Client: The target is a PARP-type domain-containing protein from Chitinophagaceae, possibly just one domain of it. Where does my 86-residue minibinder sit?

Target sequence: MALIFLGQSTCALCGQLLMPGEQVKGLPAISNTIHSLYKYFDCVFHLQCFQNWDKKEEALNLVKEEKQKFKNSEYFKEMAAKYGIPKWLEEDD

Starting binder: NNYVDKDIQDLIDSIKSPKVKAMALRAVKKIEAVEEELWLFDPEKNKYAELEVEGVTVAVIKDFVTKKSMIKLIMAVIKKIIKANQ

Here is the predicted structure of the unmutated complex.
């Protein structure tokens, strides 16, 4: 989950402000702190900057790995028991 | 879930203004109250969700919600409340 304060936060690729109404993409935090792409995680991007990024597919694979770790976490188990599993989270198995 | 960790508690305790401290405490309760909404929010159907808490607006872009990300949200909102009332 990435946070934006629109008009203050910047895109992690181009460095420009994220303005209201712009299309954006976020990446979650990842646990692999020594990965060469680590600095782009827990960050937000202009959607077009992300789509044009040559590391996009590698970053998305890291998200898939982190999602599997998350699905095994105690927090996931607690929240799933409390509220159910969101459909969009089930479908990426 | 209790998202108020030591760092959040220390930040709230540091607030001198009773008005601003009350705003921070209400912000914690509001964010805890929208836990289910944030958990179920479908990122594929929306660009982001806007959350307004005690006069602070934050856009939330999620892949999935973790305990750490909820703590980060609370911390960020409280810091903005403090800044807006200096």
């Amino acid at each position: 989950m990435a946070l934006i304060f629109l008009g203050q936060s910047t895109c992690a690729l181009c460095g420009q402000l994220l303005m209201p109404g712009e299309q954006v993409k976020g990446l979650p935090a990842i646990s692999n702190t020594i990965h060469s792409l680590y600095k782009y995680f827990d960050c937000v991007f202009h959607l077009q900057c992300f789509q044009n990024w040559d590391k996009k597919e590698e970053a998305l694979n890291l998200v898939k790995e982190e999602k599997q770790k998350f699905k095994n976490s105690e927090y996931f188990k607690e929240m799933a028991a409390k509220y159910g599993i969101p459909k969009w989270l089930e479908e990426d198995d | 879930n209790n998202y108020v960790d030591k760092d959040i508690q220390d930040l709230i305790d540091s607030i001198k203004s009773p008005k601003v401290k009350a705003m921070a405490l209400r912000a914690v309760k509001k964010i805890e109250a929208v836990e289910e909404e944030l958990w179920l929010f479908d990122p594929e159907k929306n660009k982001y969700a806007e959350l307004e808490v005690e006069g602070v607006t934050v856009a939330v872009i999620k892949d999935f919600v973790t305990k750490k990300s909820m703590i980060k949200l609370i911390m960020a909102v409280i810091k903005k409340i403090i800044k807006a009332n200096q």

Consultant: It pairs with the target strand around Ala2 and Ile4 and covers a neighbouring, largely helical surface that includes Phe70, Met79 and Tyr83. All complexes here are models, and every binding outcome is predicted from them, not measured. Each variant is compared with the parent, the best design so far. Replacements are always in the binder.

Client: What about Val58 to Trp, Ala59 to Leu and Ala76 to Phe?

Consultant: Val58 and Ala76 touch target Phe5, while Ala59, on the pairing strand, meets target Ile4 and Leu6. The prediction is about level, so the parent stays. Added packing on target Leu3 and Ile4 may be offset by backbone hydrogen bonds lost elsewhere.

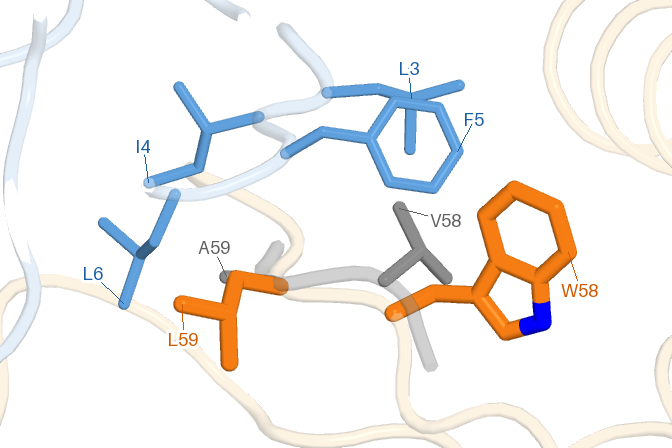
Ala59 to Leu and Val58 to Trp (old gray, new orange), with target Leu3, Ile4, Phe5 and Leu6 in blue. Throughout, dashed lines are the polar contacts of just the one model drawn; the description keeps to bonds found in a majority of the models.

Client: And Ala59 to Leu alone?

Consultant: Alanine bonds to target Ile4 through its backbone and touches Leu6. This variant is expected to be a stronger binder and becomes the parent. Leucine adds packing against Ile4, probably burying more hydrophobic surface. Its two earlier companions apparently cancel that benefit.

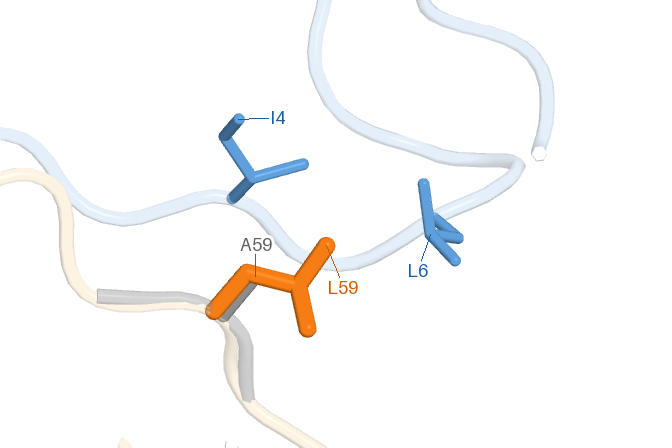
Ala59 to Leu beside target Ile4 and Leu6.

Client: Leu40 to Asn, Lys47 to Glu, Ile61 to Asp and Lys80 to Gln?

Consultant: Leu40 grazes target Trp88, Lys47 has no stable partner, Ile61 covers target Ile4, Val24, Gly26 and Val44, and Lys80 meets target Phe5 and Gln8. There is no clear predicted change. Asp61 sheds most of that packing but keeps its backbone bond to target Ala2, which may matter more.

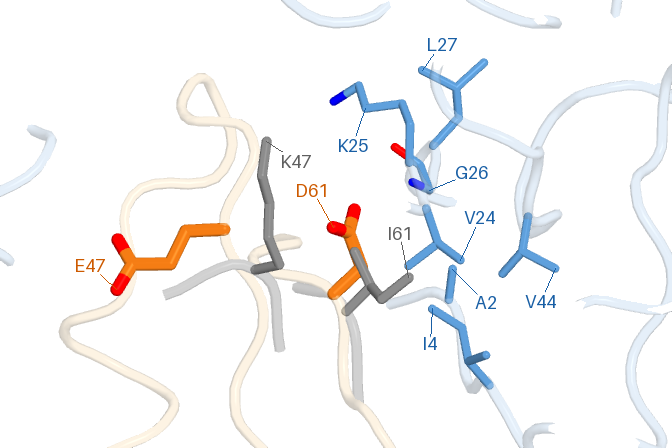
Ile61 to Asp and Lys47 to Glu, with target Ala2, Ile4 and Val24.

Client: Asn1 to Asp, Phe41 to Leu and Ile61 to Val?

Consultant: Asn1 rests on target Tyr75, loop residue Phe41 skims target Trp88, and Ile61 covers the strand patch. A predicted gain makes this the parent. Asp1 forms a salt bridge with target Lys82, Leu41's backbone bonds to Trp88, and Val61 stays paired. Any of them could contribute.

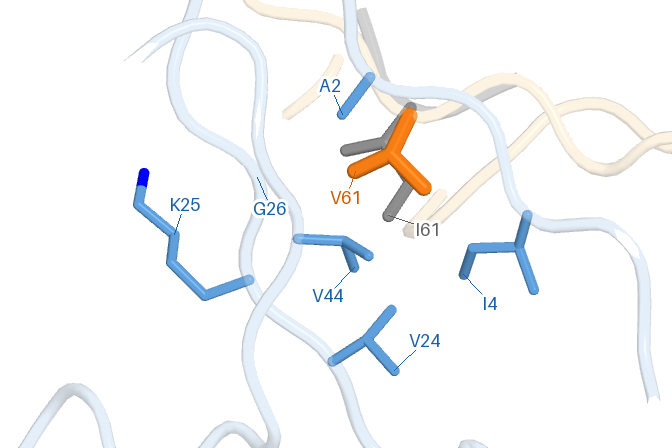
Ile61 to Val near target Ala2, Ile4 and Val24.

Client: Lys80 to Gln by itself?

Consultant: This helical lysine lies against target Phe5 and hydrogen-bonds to Gln8. The variant comes out about even in the prediction and is not kept. Glutamine preserves both contacts, so the charge seems dispensable.

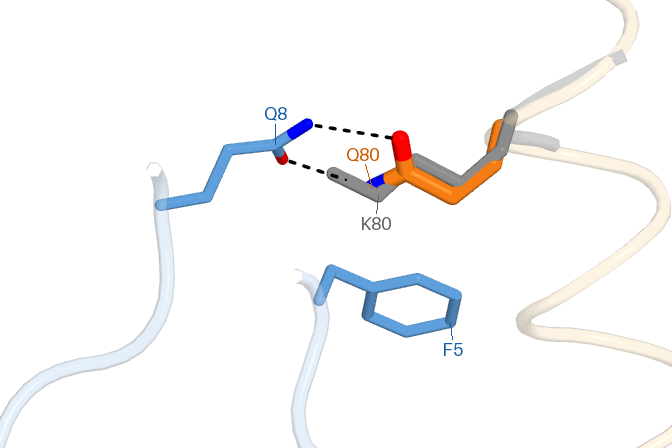
Lys80 to Gln beside target Phe5 and Gln8.

Client: Asp1 to Asn, Leu40 to Thr and Lys67 to Pro?

Consultant: The originals contact target Lys82, Pro86 and Tyr75, respectively. This comes out behind in the prediction. Thr40 leaves Pro86, salt bridges to Lys82 disappear, and binder Tyr3 loses Tyr75, possibly loosening that side.

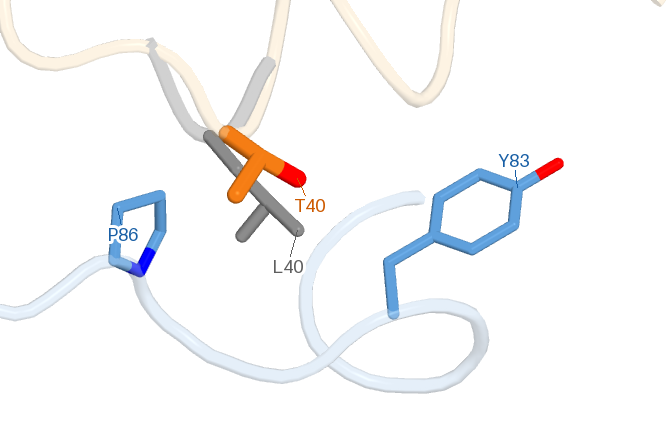
Leu40 to Thr near target Tyr83 and Pro86.

Client: How about Lys47 to His, Leu59 to Tyr and Ser69 to Thr?

Consultant: Lys47 lacks a lasting contact, Leu59 covers target Ile4 and Leu6, and Ser69 touches target Met1. The predicted loss is large. Tyr59 and Thr69 keep those partners, so the contacts explain little, though tyrosine may fit poorly.

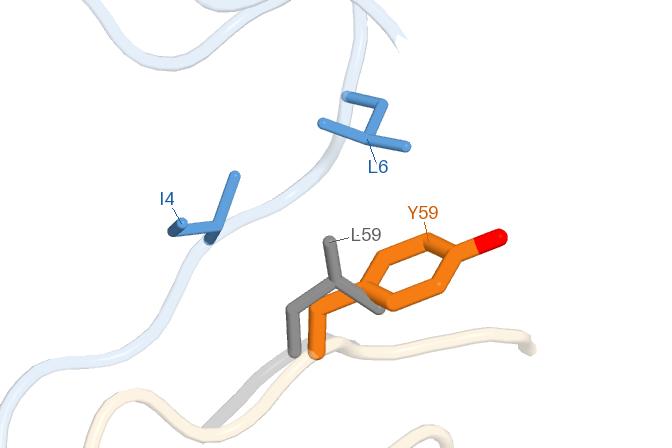
Leu59 to Tyr against target Ile4 and Leu6.

Client: Glu36 to Phe, Trp39 to Val and Val61 to Leu?

Consultant: Glu36 touches target Tyr83, and Val61 the target strand. Helical Trp39 nestles among target Phe70, Phe76, Met79, Ala80, Tyr83 and Pro86, bonding to Gly84's backbone. This is expected to be a much weaker binder. Val39 reaches only target Tyr75, so the emptied pocket is the likeliest cause.

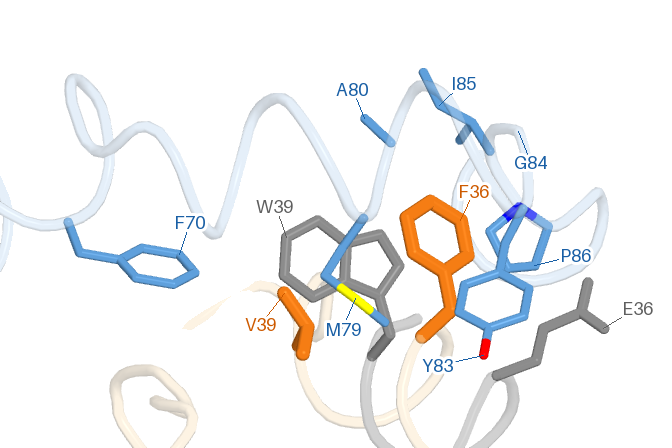
Trp39 to Val and Glu36 to Phe, with target Phe70, Met79 and Tyr83.

Client: Glu35 to Ile, Trp39 to Tyr and Leu40 to Phe?

Consultant: Glu35 makes a salt bridge to target Lys82 and a hydrogen bond to Tyr83, Trp39 fills the pocket, and Leu40 touches target Pro86. The variant falls far behind in the prediction. Ile35 loses both polar bonds, and Tyr39 misses target Phe70 and Ala80. Either could be costly.

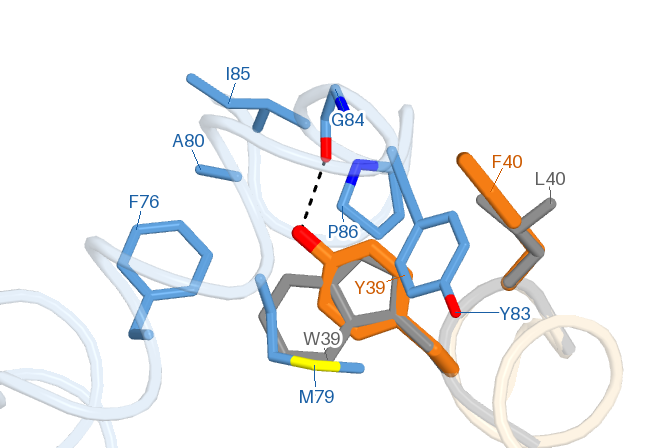
Trp39 to Tyr and Leu40 to Phe, with target Phe76, Tyr83 and Pro86.

Client: Leu40 to Val, Leu59 to Thr, Thr66 to Ser and Ser69 to Trp?

Consultant: In order, these touch target Pro86, Ile4 with Leu6, Phe70 and Met1. A large predicted loss follows. Trp69 loses Met1, perhaps for lack of room, while Thr59 keeps its partners but probably buries less hydrophobic surface.

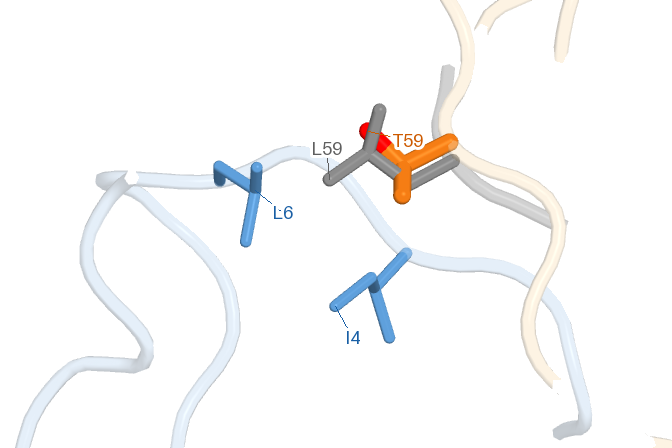
Leu59 to Thr beside target Ile4 and Leu6.

Client: Asp1 to Glu, Glu35 to Asp and Lys67 to His?

Consultant: Both acids pair with target Lys82, and binder Lys67 leans on target Tyr75. A weaker binder is expected. His67 holds its contact, but both salt bridges vanish, suggesting that side-chain length matters as well as charge.

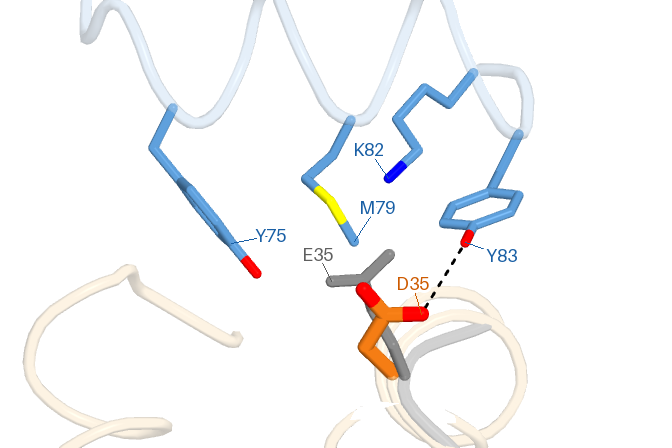
Glu35 to Asp near target Met79, Lys82 and Tyr83.

Client: What about Asp1 to Asn, Val61 to Ile, Lys62 to Pro and Lys80 to Gln?

Consultant: Their target partners include Lys82, Ala2, Met1 and Gln8, respectively. This comes out ahead in the prediction and becomes the parent. Asn1 gives up the salt bridge, Pro62 hardly meets the target, and binder Phe64 gains target Trp88. Proline may steady the loop after the strand.

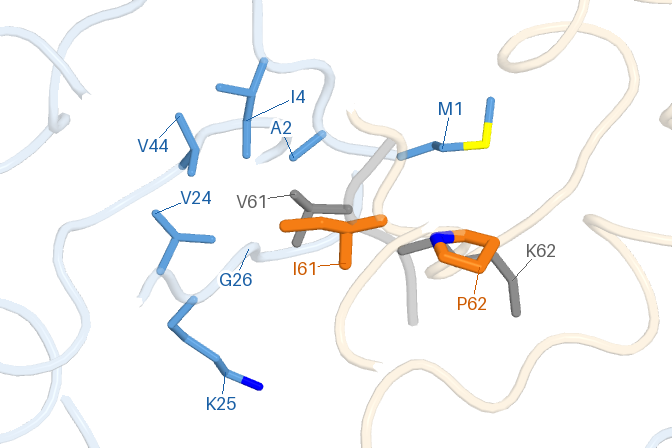
Val61 to Ile and Lys62 to Pro, with target Met1, Ala2 and Gly26.

Client: Met23 to Leu, Glu36 to Pro, Leu41 to Phe and Ile71 to Lys?

Consultant: Only Glu36 and Leu41 make steady contacts, with target Tyr83 and Trp88. The result is a predicted loss. Both contacts survive, but binder Glu35 loses its hydrogen bond to Tyr83, perhaps because proline distorts their helix.

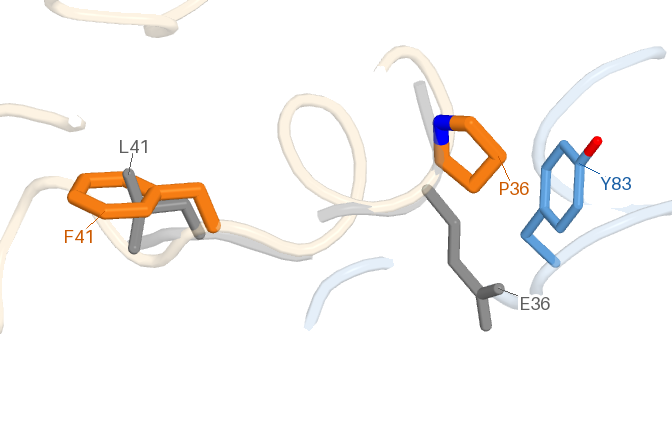
Glu36 to Pro and Leu41 to Phe, with target Tyr83.

Client: Phe64 to Trp, Val65 to Phe and Thr66 to Leu?

Consultant: In this loop, Phe64 lies among target Pro28, Glu66, Lys67, Phe70 and Trp88; Val65 grazes Phe70 and Thr66 rests on it. The variant is expected to be a far weaker binder. The larger rings add contacts, yet binder Tyr3 and Lys67 lose target Tyr75, suggesting crowding.

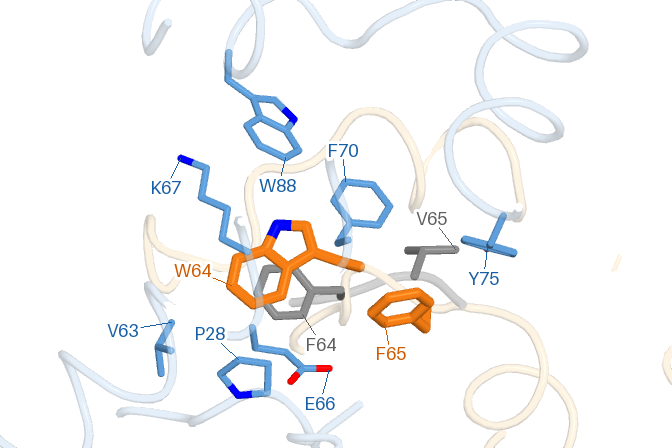
Phe64 to Trp and Val65 to Phe, with target Pro28, Phe70 and Tyr75.

Client: Glu35 to Tyr, Asp42 to Phe, Leu59 to Gln and Lys67 to Ile?

Consultant: These contact target Tyr83, Trp88, Ile4 and Tyr75, respectively. The prediction puts this far behind. Tyr35 abandons the target helix, Gln59 stops packing against Ile4, and Ile67 only brushes Tyr75, so the damage may be shared.

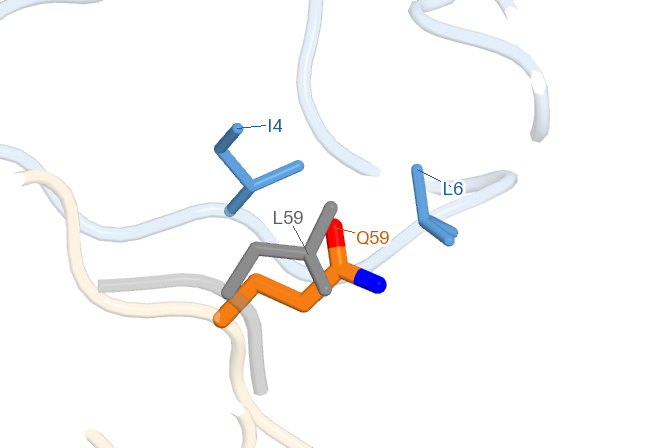
Leu59 to Gln beside target Ile4 and Leu6.

Client: Pro62 back to Lys?

Consultant: Proline only skims target Met1 and Trp88. Reverting it brings a predicted loss, even though lysine packs against Trp88 and other contacts return. That supports a role for proline in shaping the loop.

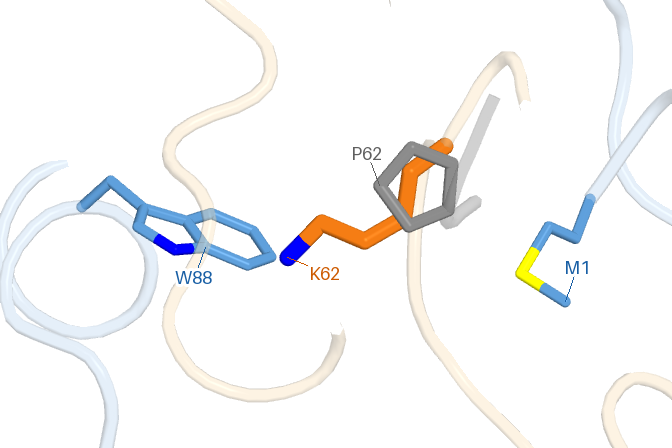
Pro62 to Lys near target Met1 and Trp88.

Client: And Val58 to Phe?

Consultant: This strand valine sits against target Phe5. The variant comes out far behind in the prediction. Phe58 still touches Phe5, so contacts do not explain it. Shape may matter more than size, since the earlier variant containing Trp58 holds level.

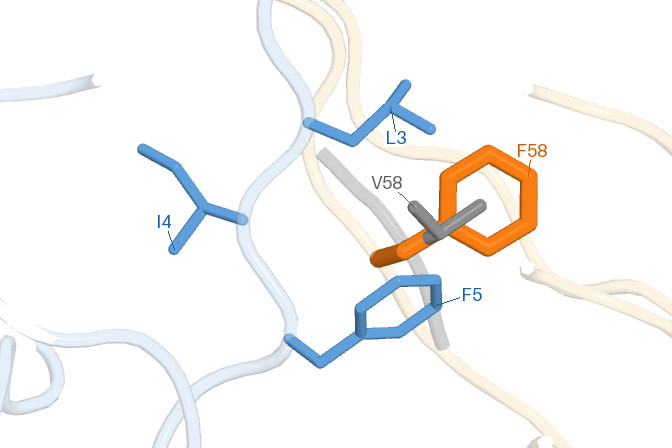
Val58 to Phe beside target Leu3, Ile4 and Phe5.

Client: Which design is best overall?

Consultant: The current parent, which differs from the start by Leu41, Leu59, Pro62 and Gln80 and is expected to be a much stronger binder, with a confidently modelled interface.

Its sequence: NNYVDKDIQDLIDSIKSPKVKAMALRAVKKIEAVEEELWLLDPEKNKYAELEVEGVTVLVIPDFVTKKSMIKLIMAVIKQIIKANQ

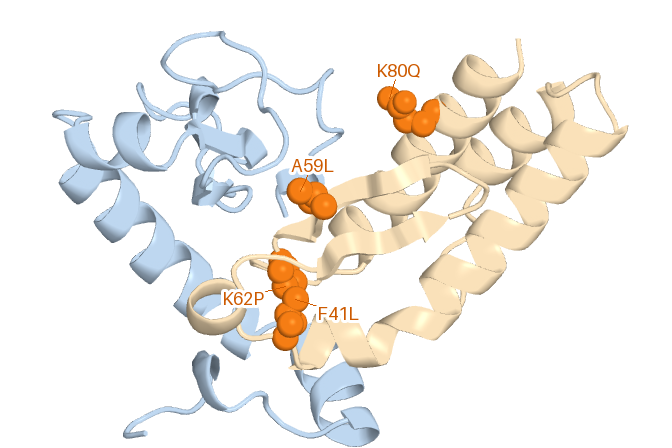
The final complex, with target pale blue, binder pale orange and side chains differing from the start as orange spheres.

Client: What does this target want from a binder?

Consultant: The predictions favor a strand paired with target Ala2 and Ile4, carrying compact Val58 and hydrophobic Leu59, followed by rigid Pro62. Single replacements support those three choices. Binder position 61 seems tolerant, and 80 accepts lysine or glutamine.

Grouped replacements suggest, less firmly, keeping binder Trp39 in the hydrophobic pocket, Glu35 within hydrogen-bonding reach of target Tyr83, and Phe64 against target Phe70. The predictions disfavor phenylalanine at binder position 58 and, in combinations, polar side chains at 59, smaller ones at 39, proline at 36, and extra bulk at 64 to 66 or 69.